Client: An aspartate on one of the target's loops stands out, with a lysine and an arginine from my 66-residue minibinder both reaching for it. The target is a DUF1579 domain-containing protein from Actinomycetes, possibly just one domain of it.

Target sequence: MNDFDFLVGTWDVINRWRRDFIDESAEWMEEFPSVLTSTSHLENRANFSECIYPTRGFSAITLRFYDPKTELWSDYWASQRHPGVIAAPVVGRIEDGRGEFHGADVQDGVPVKVRFIWSDITANSAEWEQAMSVDAGKTWITNWTSSLRRHS

Starting binder: MTLKEKIDAFKERKLDELYNGPYPGGRPSPKMRELLKELKKEYEKAKESGELEKFKKEHPAIVLRL

Predicted starting complex, target first:
Amino acid sequence: MNDFDFLVGTWDVINRWRRDFIDESAEWMEEFPSVLTSTSHLENRANFSECIYPTRGFSAITLRFYDPKTELWSDYWASQRHPGVIAAPVVGRIEDGRGEFHGADVQDGVPVKVRFIWSDITANSAEWEQAMSVDAGKTWITNWTSSLRRHS
Amino acid sequence: MTLKEKIDAFKERKLDELYNGPYPGGRPSPKMRELLKELKKEYEKAKESGELEKFKKEHPAIVLRL
Repeated sequence: MNDFDFLVGTWDVINRWRRDFIDESAEWMEEFPSVLTSTSHLENRANFSECIYPTRGFSAITLRFYDPKTELWSDYWASQRHPGVIAAPVVGRIEDGRGEFHGADVQDGVPVKVRFIWSDITANSAEWEQAMSVDAGKTWITNWTSSLRRHS
Repeated sequence: MTLKEKIDAFKERKLDELYNGPYPGGRPSPKMRELLKELKKEYEKAKESGELEKFKKEHPAIVLRL
């Protein structure tokens, strides 16, 4: 239930995108900054974050909800660029400074599996990555990485 | 449009998608749909000419979307 307590606060983030999220040969693009803020809600049963991407001209939010029956979190993304649209969740948990979250999505009509990994979590730093699979989880293409450093 | 021009347009469309976010519902945008139709023609030309395996090897992400 305390899986996202570490995230509460403000973070400077360095991001990288692969130019095409489902092409393993696509180049990694130049890194770009973001600022993440996170708050806890519903007595640790919810976590909210906002990511601001100043060099890309948009912001997004993430809503995270804990289910006590499964002891898992559902993580929902909503971008300023798609008003009123909330992505299907990724589901998982964080344990011992590492967590994997899994879900499904569609990229240009192509069904994909989605995986988030939180790793190397400390009081002042964390690593995050997104990967997609176009072959039902047999192989994974990492397409977004973020290195988080707590903003003092 | 030539094959090179179609490939370049696909790459530019993917770049625009990164800056503006994916089309809602996970479907290709109208512009991407039209471009994929043009790329399907190139796929069929490669198939007719015995060059399909080369086309798939060079453009796997496009083939996946076709």

Consultant: That is the target's D108, in a site made largely of loops bearing both charged and hydrophobic side chains. The binder meets it with helix 1, the following loop and helix 4. All structures and binding effects here are model predictions, not experimental findings.

Client: The first step is R to E at position 65, in the binder's helix 4. R65 forms salt bridges with the target's D20 and D108 and lies against its I22.

Consultant: That is computed to be strongly unfavorable, and the binder has no reliable placement. A carboxylate facing two aspartates probably turns attraction into repulsion. The starting design remains the current lead.

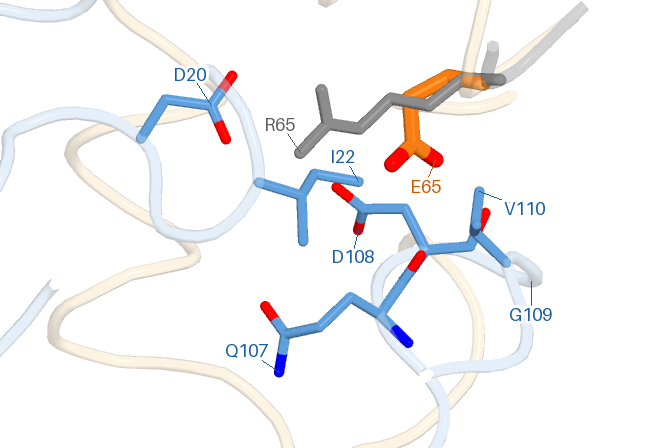
R to E at position 65, overlaid on the earlier pose near target D20, I22 and D108, with the old side chain gray, the new one orange and target residues blue. Only one of the repeated predictions is pictured each time, with dashes for its possible hydrogen bonds; the description keeps to bonds found in a majority of the models.

Client: What about L to V at position 15 with M to L at position 32? L15, in helix 1, touches the target's M29, while M32, in helix 2, has no steady contact.

Consultant: The pair is predicted to be beneficial and enters the current lead. V15 rests against the target's R19 and L32 reaches its D108, although the binder's L64 leaves target I22 and V110. The branched side chains may fit more snugly, but neither edit can be credited alone.

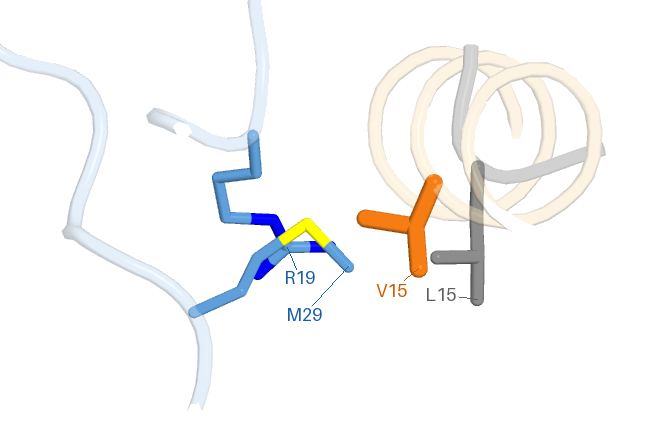
L to V at position 15, with target R19 and M29.

Client: Next is P to I at position 28, in the loop, with L back to M at position 32. Both present residues lean on the target's D108.

Consultant: This step is computed to be unfavorable, so P28 and L32 stay. I28 keeps the contact, but M32 only grazes D108. Looser packing could be responsible, as could losing proline's restraint on the loop.

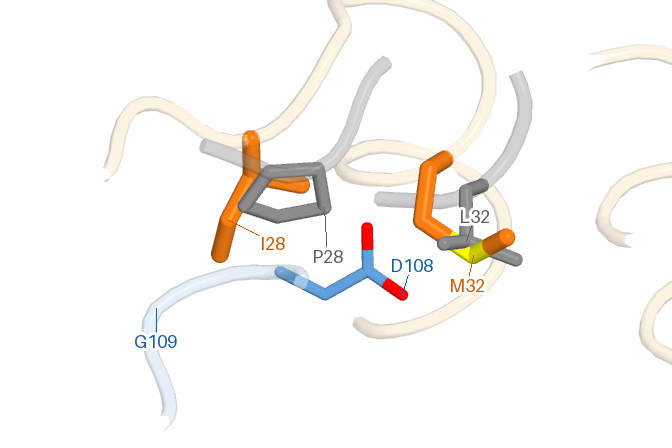
P to I at position 28 and L to M at position 32, with target D108 and G109.

Client: And R to Q at position 13 with R to L at position 27? R13, in helix 1, has no lasting contact, and R27, in the loop, just brushes the target's D108 and G109.

Consultant: Together they are predicted to be beneficial, and both carry forward. Q13 and L27 engage the target no more than their predecessors, though the binder's P22 gains contact with target H82. The contacts offer little explanation.

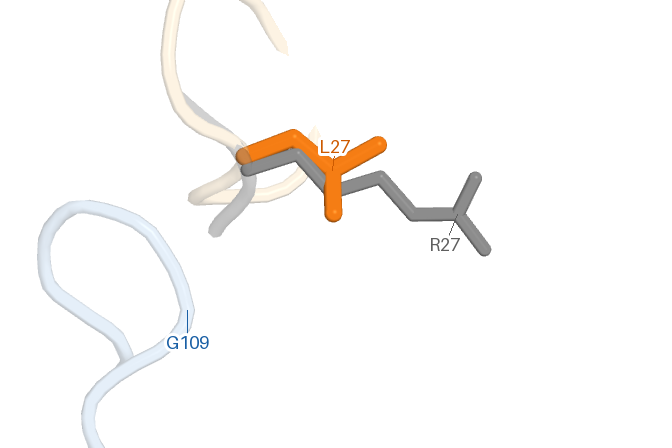
R to L at position 27, with target G109.

Client: Now L to D at position 18, in helix 1. L18 nestles against the target's W17, R19 and F21, and its backbone hydrogen-bonds to target R81.

Consultant: The edit is predicted to be deleterious, and L18 stays. D18 forms a salt bridge with R81, but the pose shifts, binder Y19 loses its backbone bond to R81, and binder P22 leaves target H82. An ion pair seems a poor trade for covering an aromatic patch.

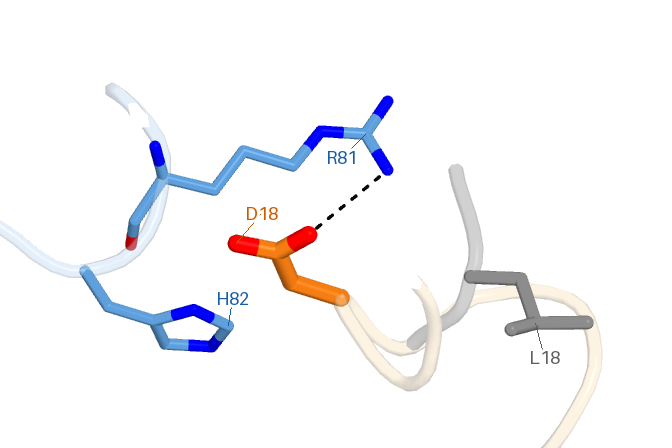
L to D at position 18, with the old binder overlaid on the new pose beside target R81 and H82.

Client: Next door, try Y to K at position 19. Y19 lies against the target's M29 and R56, with a backbone hydrogen bond to its R81.

Consultant: This one is computed to be favorable and joins the current lead. K19 keeps those contacts and adds a salt bridge to target E30. In the binder's loop, Y23 settles against target R81 and H82, P22 leaves H82, and G26 gains a backbone bond to target V106. Lysine probably suits the spot because its hydrocarbon stem preserves packing while its tip reaches the acid.

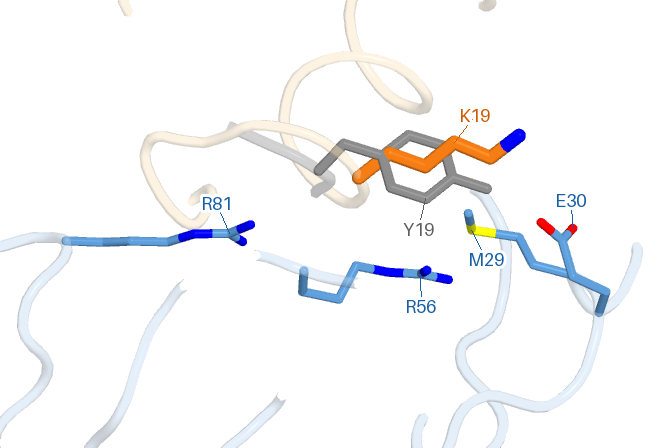
Y to K at position 19, with target M29, E30, R56 and R81.

Client: Suppose L to A at position 32 accompanies R to E at position 65. L32 touches the target's D108, and R65 bridges its D20 and D108.

Consultant: The combination is predicted to be highly deleterious, with no dependable binding arrangement, and is dropped. E65 alone was similarly damaging, so we learn little about alanine.

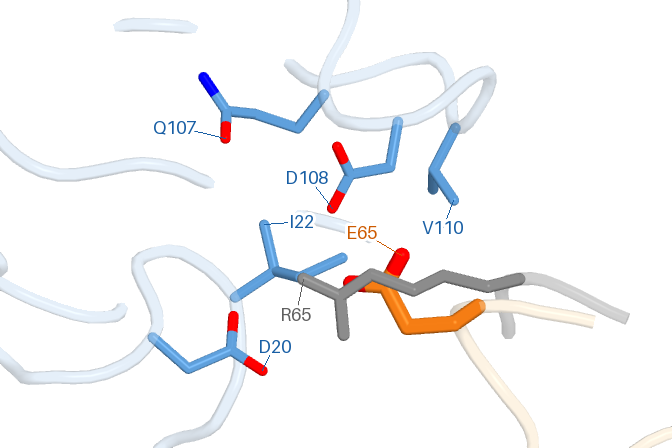
R to E at position 65, overlaid on the earlier pose near target D20, I22 and D108.

Client: How about L to F at position 64 with R to Y at position 65? L64, in helix 4, contacts the target's V134, and R65 holds the same two aspartates.

Consultant: That is computed to be very unfavorable, leaving the pose uncertain and the current lead unchanged. Tyrosine cannot replace the salt bridges, and two rings may crowd this edge of the site, but their effects are not separated.

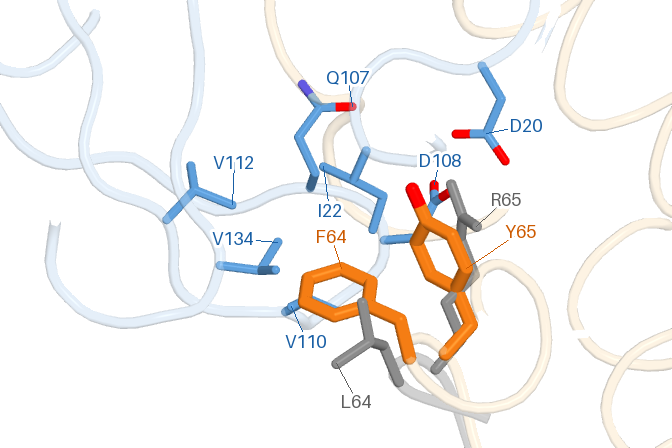
L to F at position 64 and R to Y at position 65, overlaid on the earlier pose near target D20, I22, D108 and V134.

Client: Then E to M at position 17 with L to M at position 64? E17, in helix 1, sits near the like-charged target D108, and L64 touches target V134.

Consultant: They are predicted to be strongly deleterious, and neither is kept. M17 skims D108, while M64 reaches target I22 and V110 as well as V134. But the pose shifts: binder K19 loses target M29 and E30, and binder Y23 loses target R81. Those losses may outweigh the added packing and the relief of repulsion.

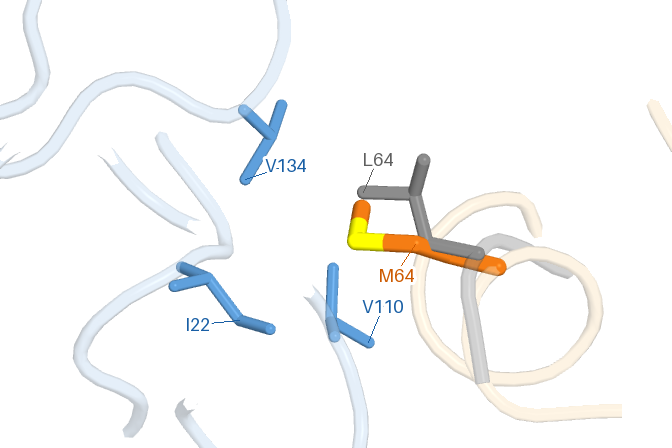
L to M at position 64, with target I22, V110 and V134.

Client: Consider G to N at position 26 with A to R at position 61. G26, in the loop, makes backbone hydrogen bonds with the target's V106, D108 and G109. A61, in helix 4, touches its D23.

Consultant: The result is computed to be unfavorable, so both are discarded. R61 gains a salt bridge to target E24 and a hydrogen bond to the backbone of target I22. N26 rests against V106 but keeps only the G109 backbone bond, and binder K19 loses target E30. The weakened backbone pairing is one plausible cost.

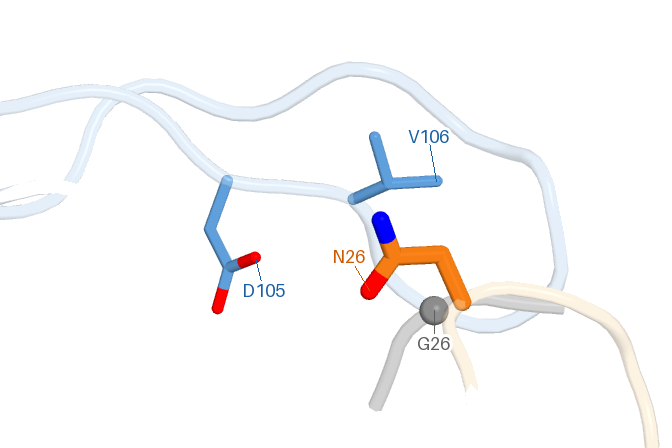
G to N at position 26, with target D105 and V106.

Client: What of E to A at position 17 with K to P at position 19? E17 neighbors the target's D108, and K19 engages its M29, E30, R56 and R81.

Consultant: This step is predicted to be deleterious by a wide margin and is set aside. The pose moves, A17 has no steady partner, and P19 only brushes target F21 and Q107. Binder Y23 also leaves target R81 and H82. Proline lacks lysine's charge and may distort helix 1, though the alanine could contribute too.

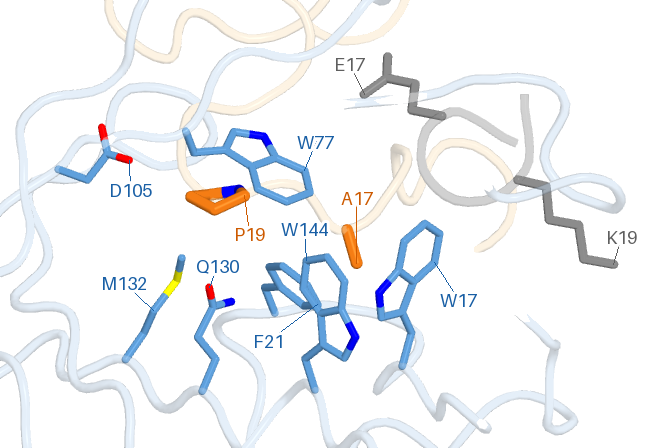
K to P at position 19 and E to A at position 17, with the old binder overlaid on the new pose near target W17, F21 and W144.

Client: Take L back to R at position 27, alone. L27 makes only glancing contact with the target's D108 and G109.

Consultant: It is predicted to be neutral, and the current lead keeps L27. R27 is just as peripheral. That hints that Q13 mattered more in the earlier pair, although the binder has changed since.

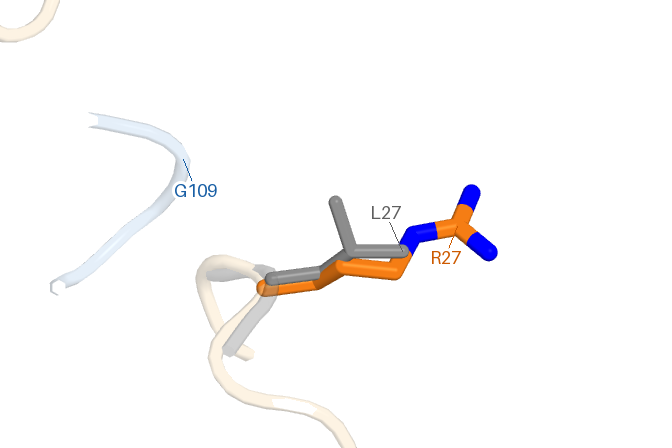
L to R at position 27, with target G109.

Client: Now K to R at position 14 with A to I at position 61. K14, in helix 1, forms a salt bridge with the target's D108, and A61 meets its D23.

Consultant: These are computed to be markedly unfavorable and go no further. R14 keeps the bridge and also touches target D20, while I61 still meets D23. However, binder K19 loses target E30, and binder Y23 loses target R81 and H82. Extra bulk at either position may disturb the fit farther away.

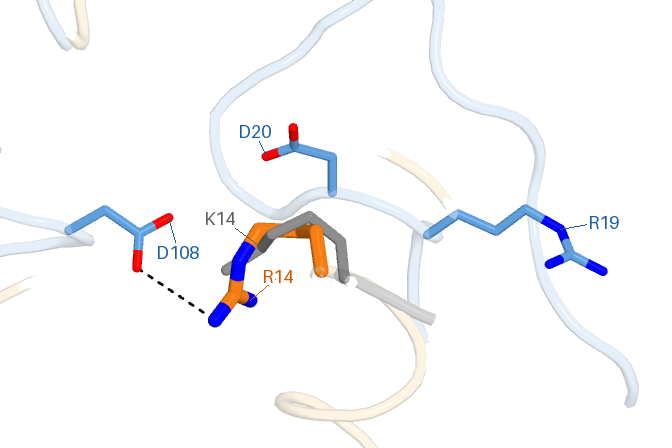
K to R at position 14, with target R19, D20 and D108.

Client: And V to I at position 15 with P to R at position 24? V15 touches the target's R19, and the backbone of P24, in the loop, hydrogen-bonds to its Q107.

Consultant: The pair is predicted to be severely deleterious, so V15 and P24 remain. I15 still touches R19, while R24 bonds to target D105 and the backbone of target A88. Binder L18 and K19 lose their backbone bonds to target R81, and the bridge to target E30 goes. The loop may be rearranging at the expense of helix 1.

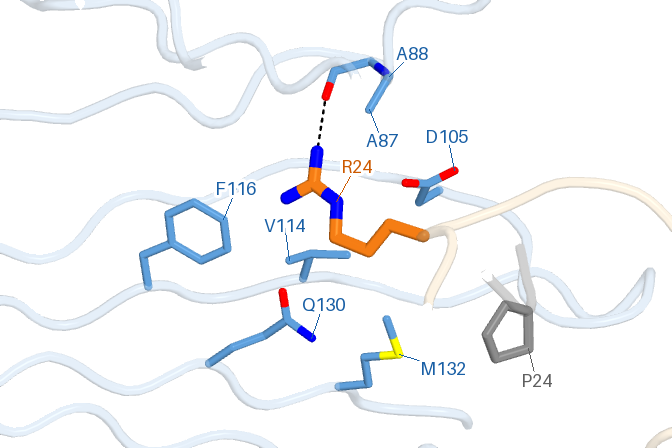
P to R at position 24, with the old binder overlaid on the new pose near target A88 and D105.

Client: Try L to N at position 64 with R to E at position 65. L64 rests on the target's V134, and R65 pairs with its D20 and D108.

Consultant: That is computed to be heavily unfavorable, without a trustworthy pose, and is not adopted. Asparagine is a doubtful partner for valine, but the charge reversal could account for the whole result.

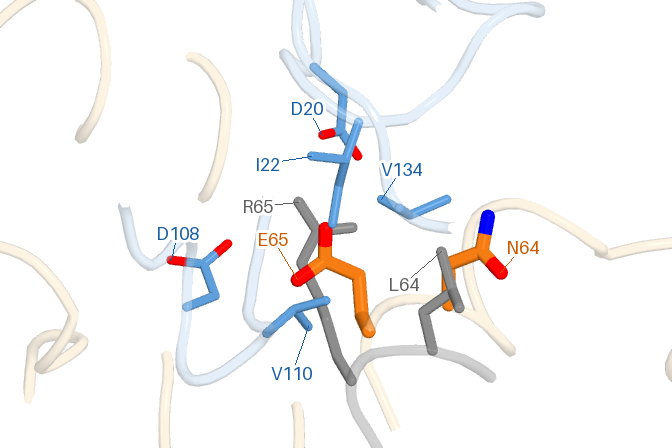
L to N at position 64 and R to E at position 65, overlaid on the earlier pose near target D20, D108 and V134.

Client: What about G to D at position 25 with G to K at position 26? G25 grazes the target's V106 and Q107, and G26 bonds to the backbone of its V106, D108 and G109.

Consultant: The step is predicted to be about neutral, so the current lead stands. D25 makes a backbone hydrogen bond with target H82. K26 forms a salt bridge with target D105 and keeps the D108 and G109 bonds, while binder Y23 loses target R81 and H82. Gains and losses seem to cancel, so glycine is apparently not essential at either position.

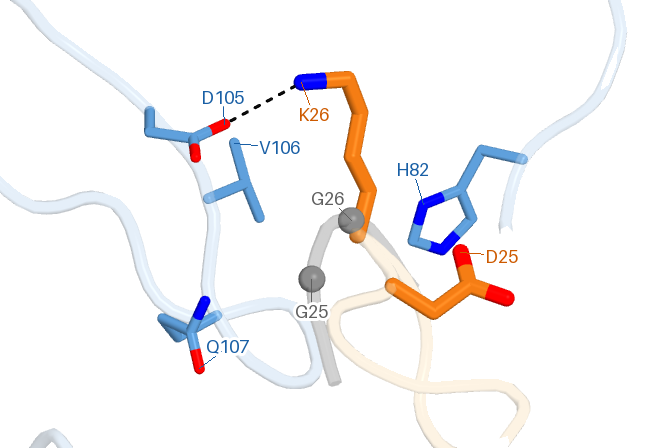
G to D at position 25 and G to K at position 26, with target H82, D105 and V106.

Client: Which design comes out best overall?

Consultant: The current lead, carrying Q13, V15, K19, L27 and L32. It is computed to be far more favorable than the start, with a confidently predicted interface.

Final binder: MTLKEKIDAFKEQKVDELKNGPYPGGLPSPKLRELLKELKKEYEKAKESGELEKFKKEHPAIVLRL

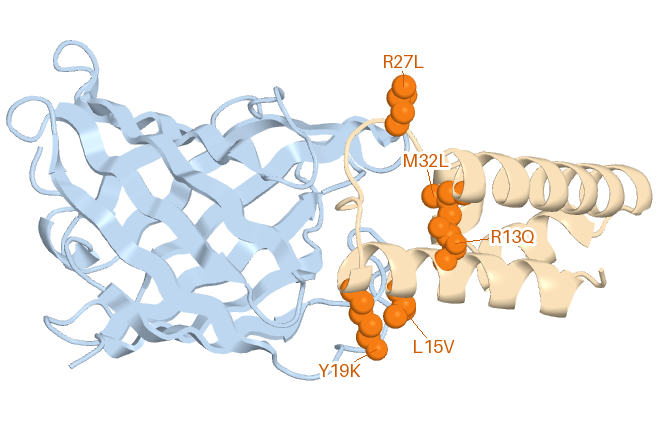
The final complex, with the target pale blue, the binder pale orange and side chains that differ from the start as orange spheres.

Client: So what does this target want from a binder?

Consultant: The predictions favor positive charge at its acidic loops: binder R65 at target D20 and D108, with binder K14 also at D108. They favor a hydrophobic side chain at binder position 18, against target W17 and F21, and lysine at position 19, reaching target E30. Both of those binder residues also bond to target R81 through their backbones.

In the binder's loop, the better designs keep P24, P28 and backbone pairing from position 26 to target D108 and G109, while position 27 accepts leucine or arginine. Binder V15, L32, A61 and L64 supply modest packing, though the evidence for each comes from paired edits.

The predictions argue against acids at binder positions 18 and 65 and, less certainly, against proline at 19 or extra bulk at 61 and 64. New salt bridges and wider contacts repeatedly bring no predicted gain when established contacts give way elsewhere.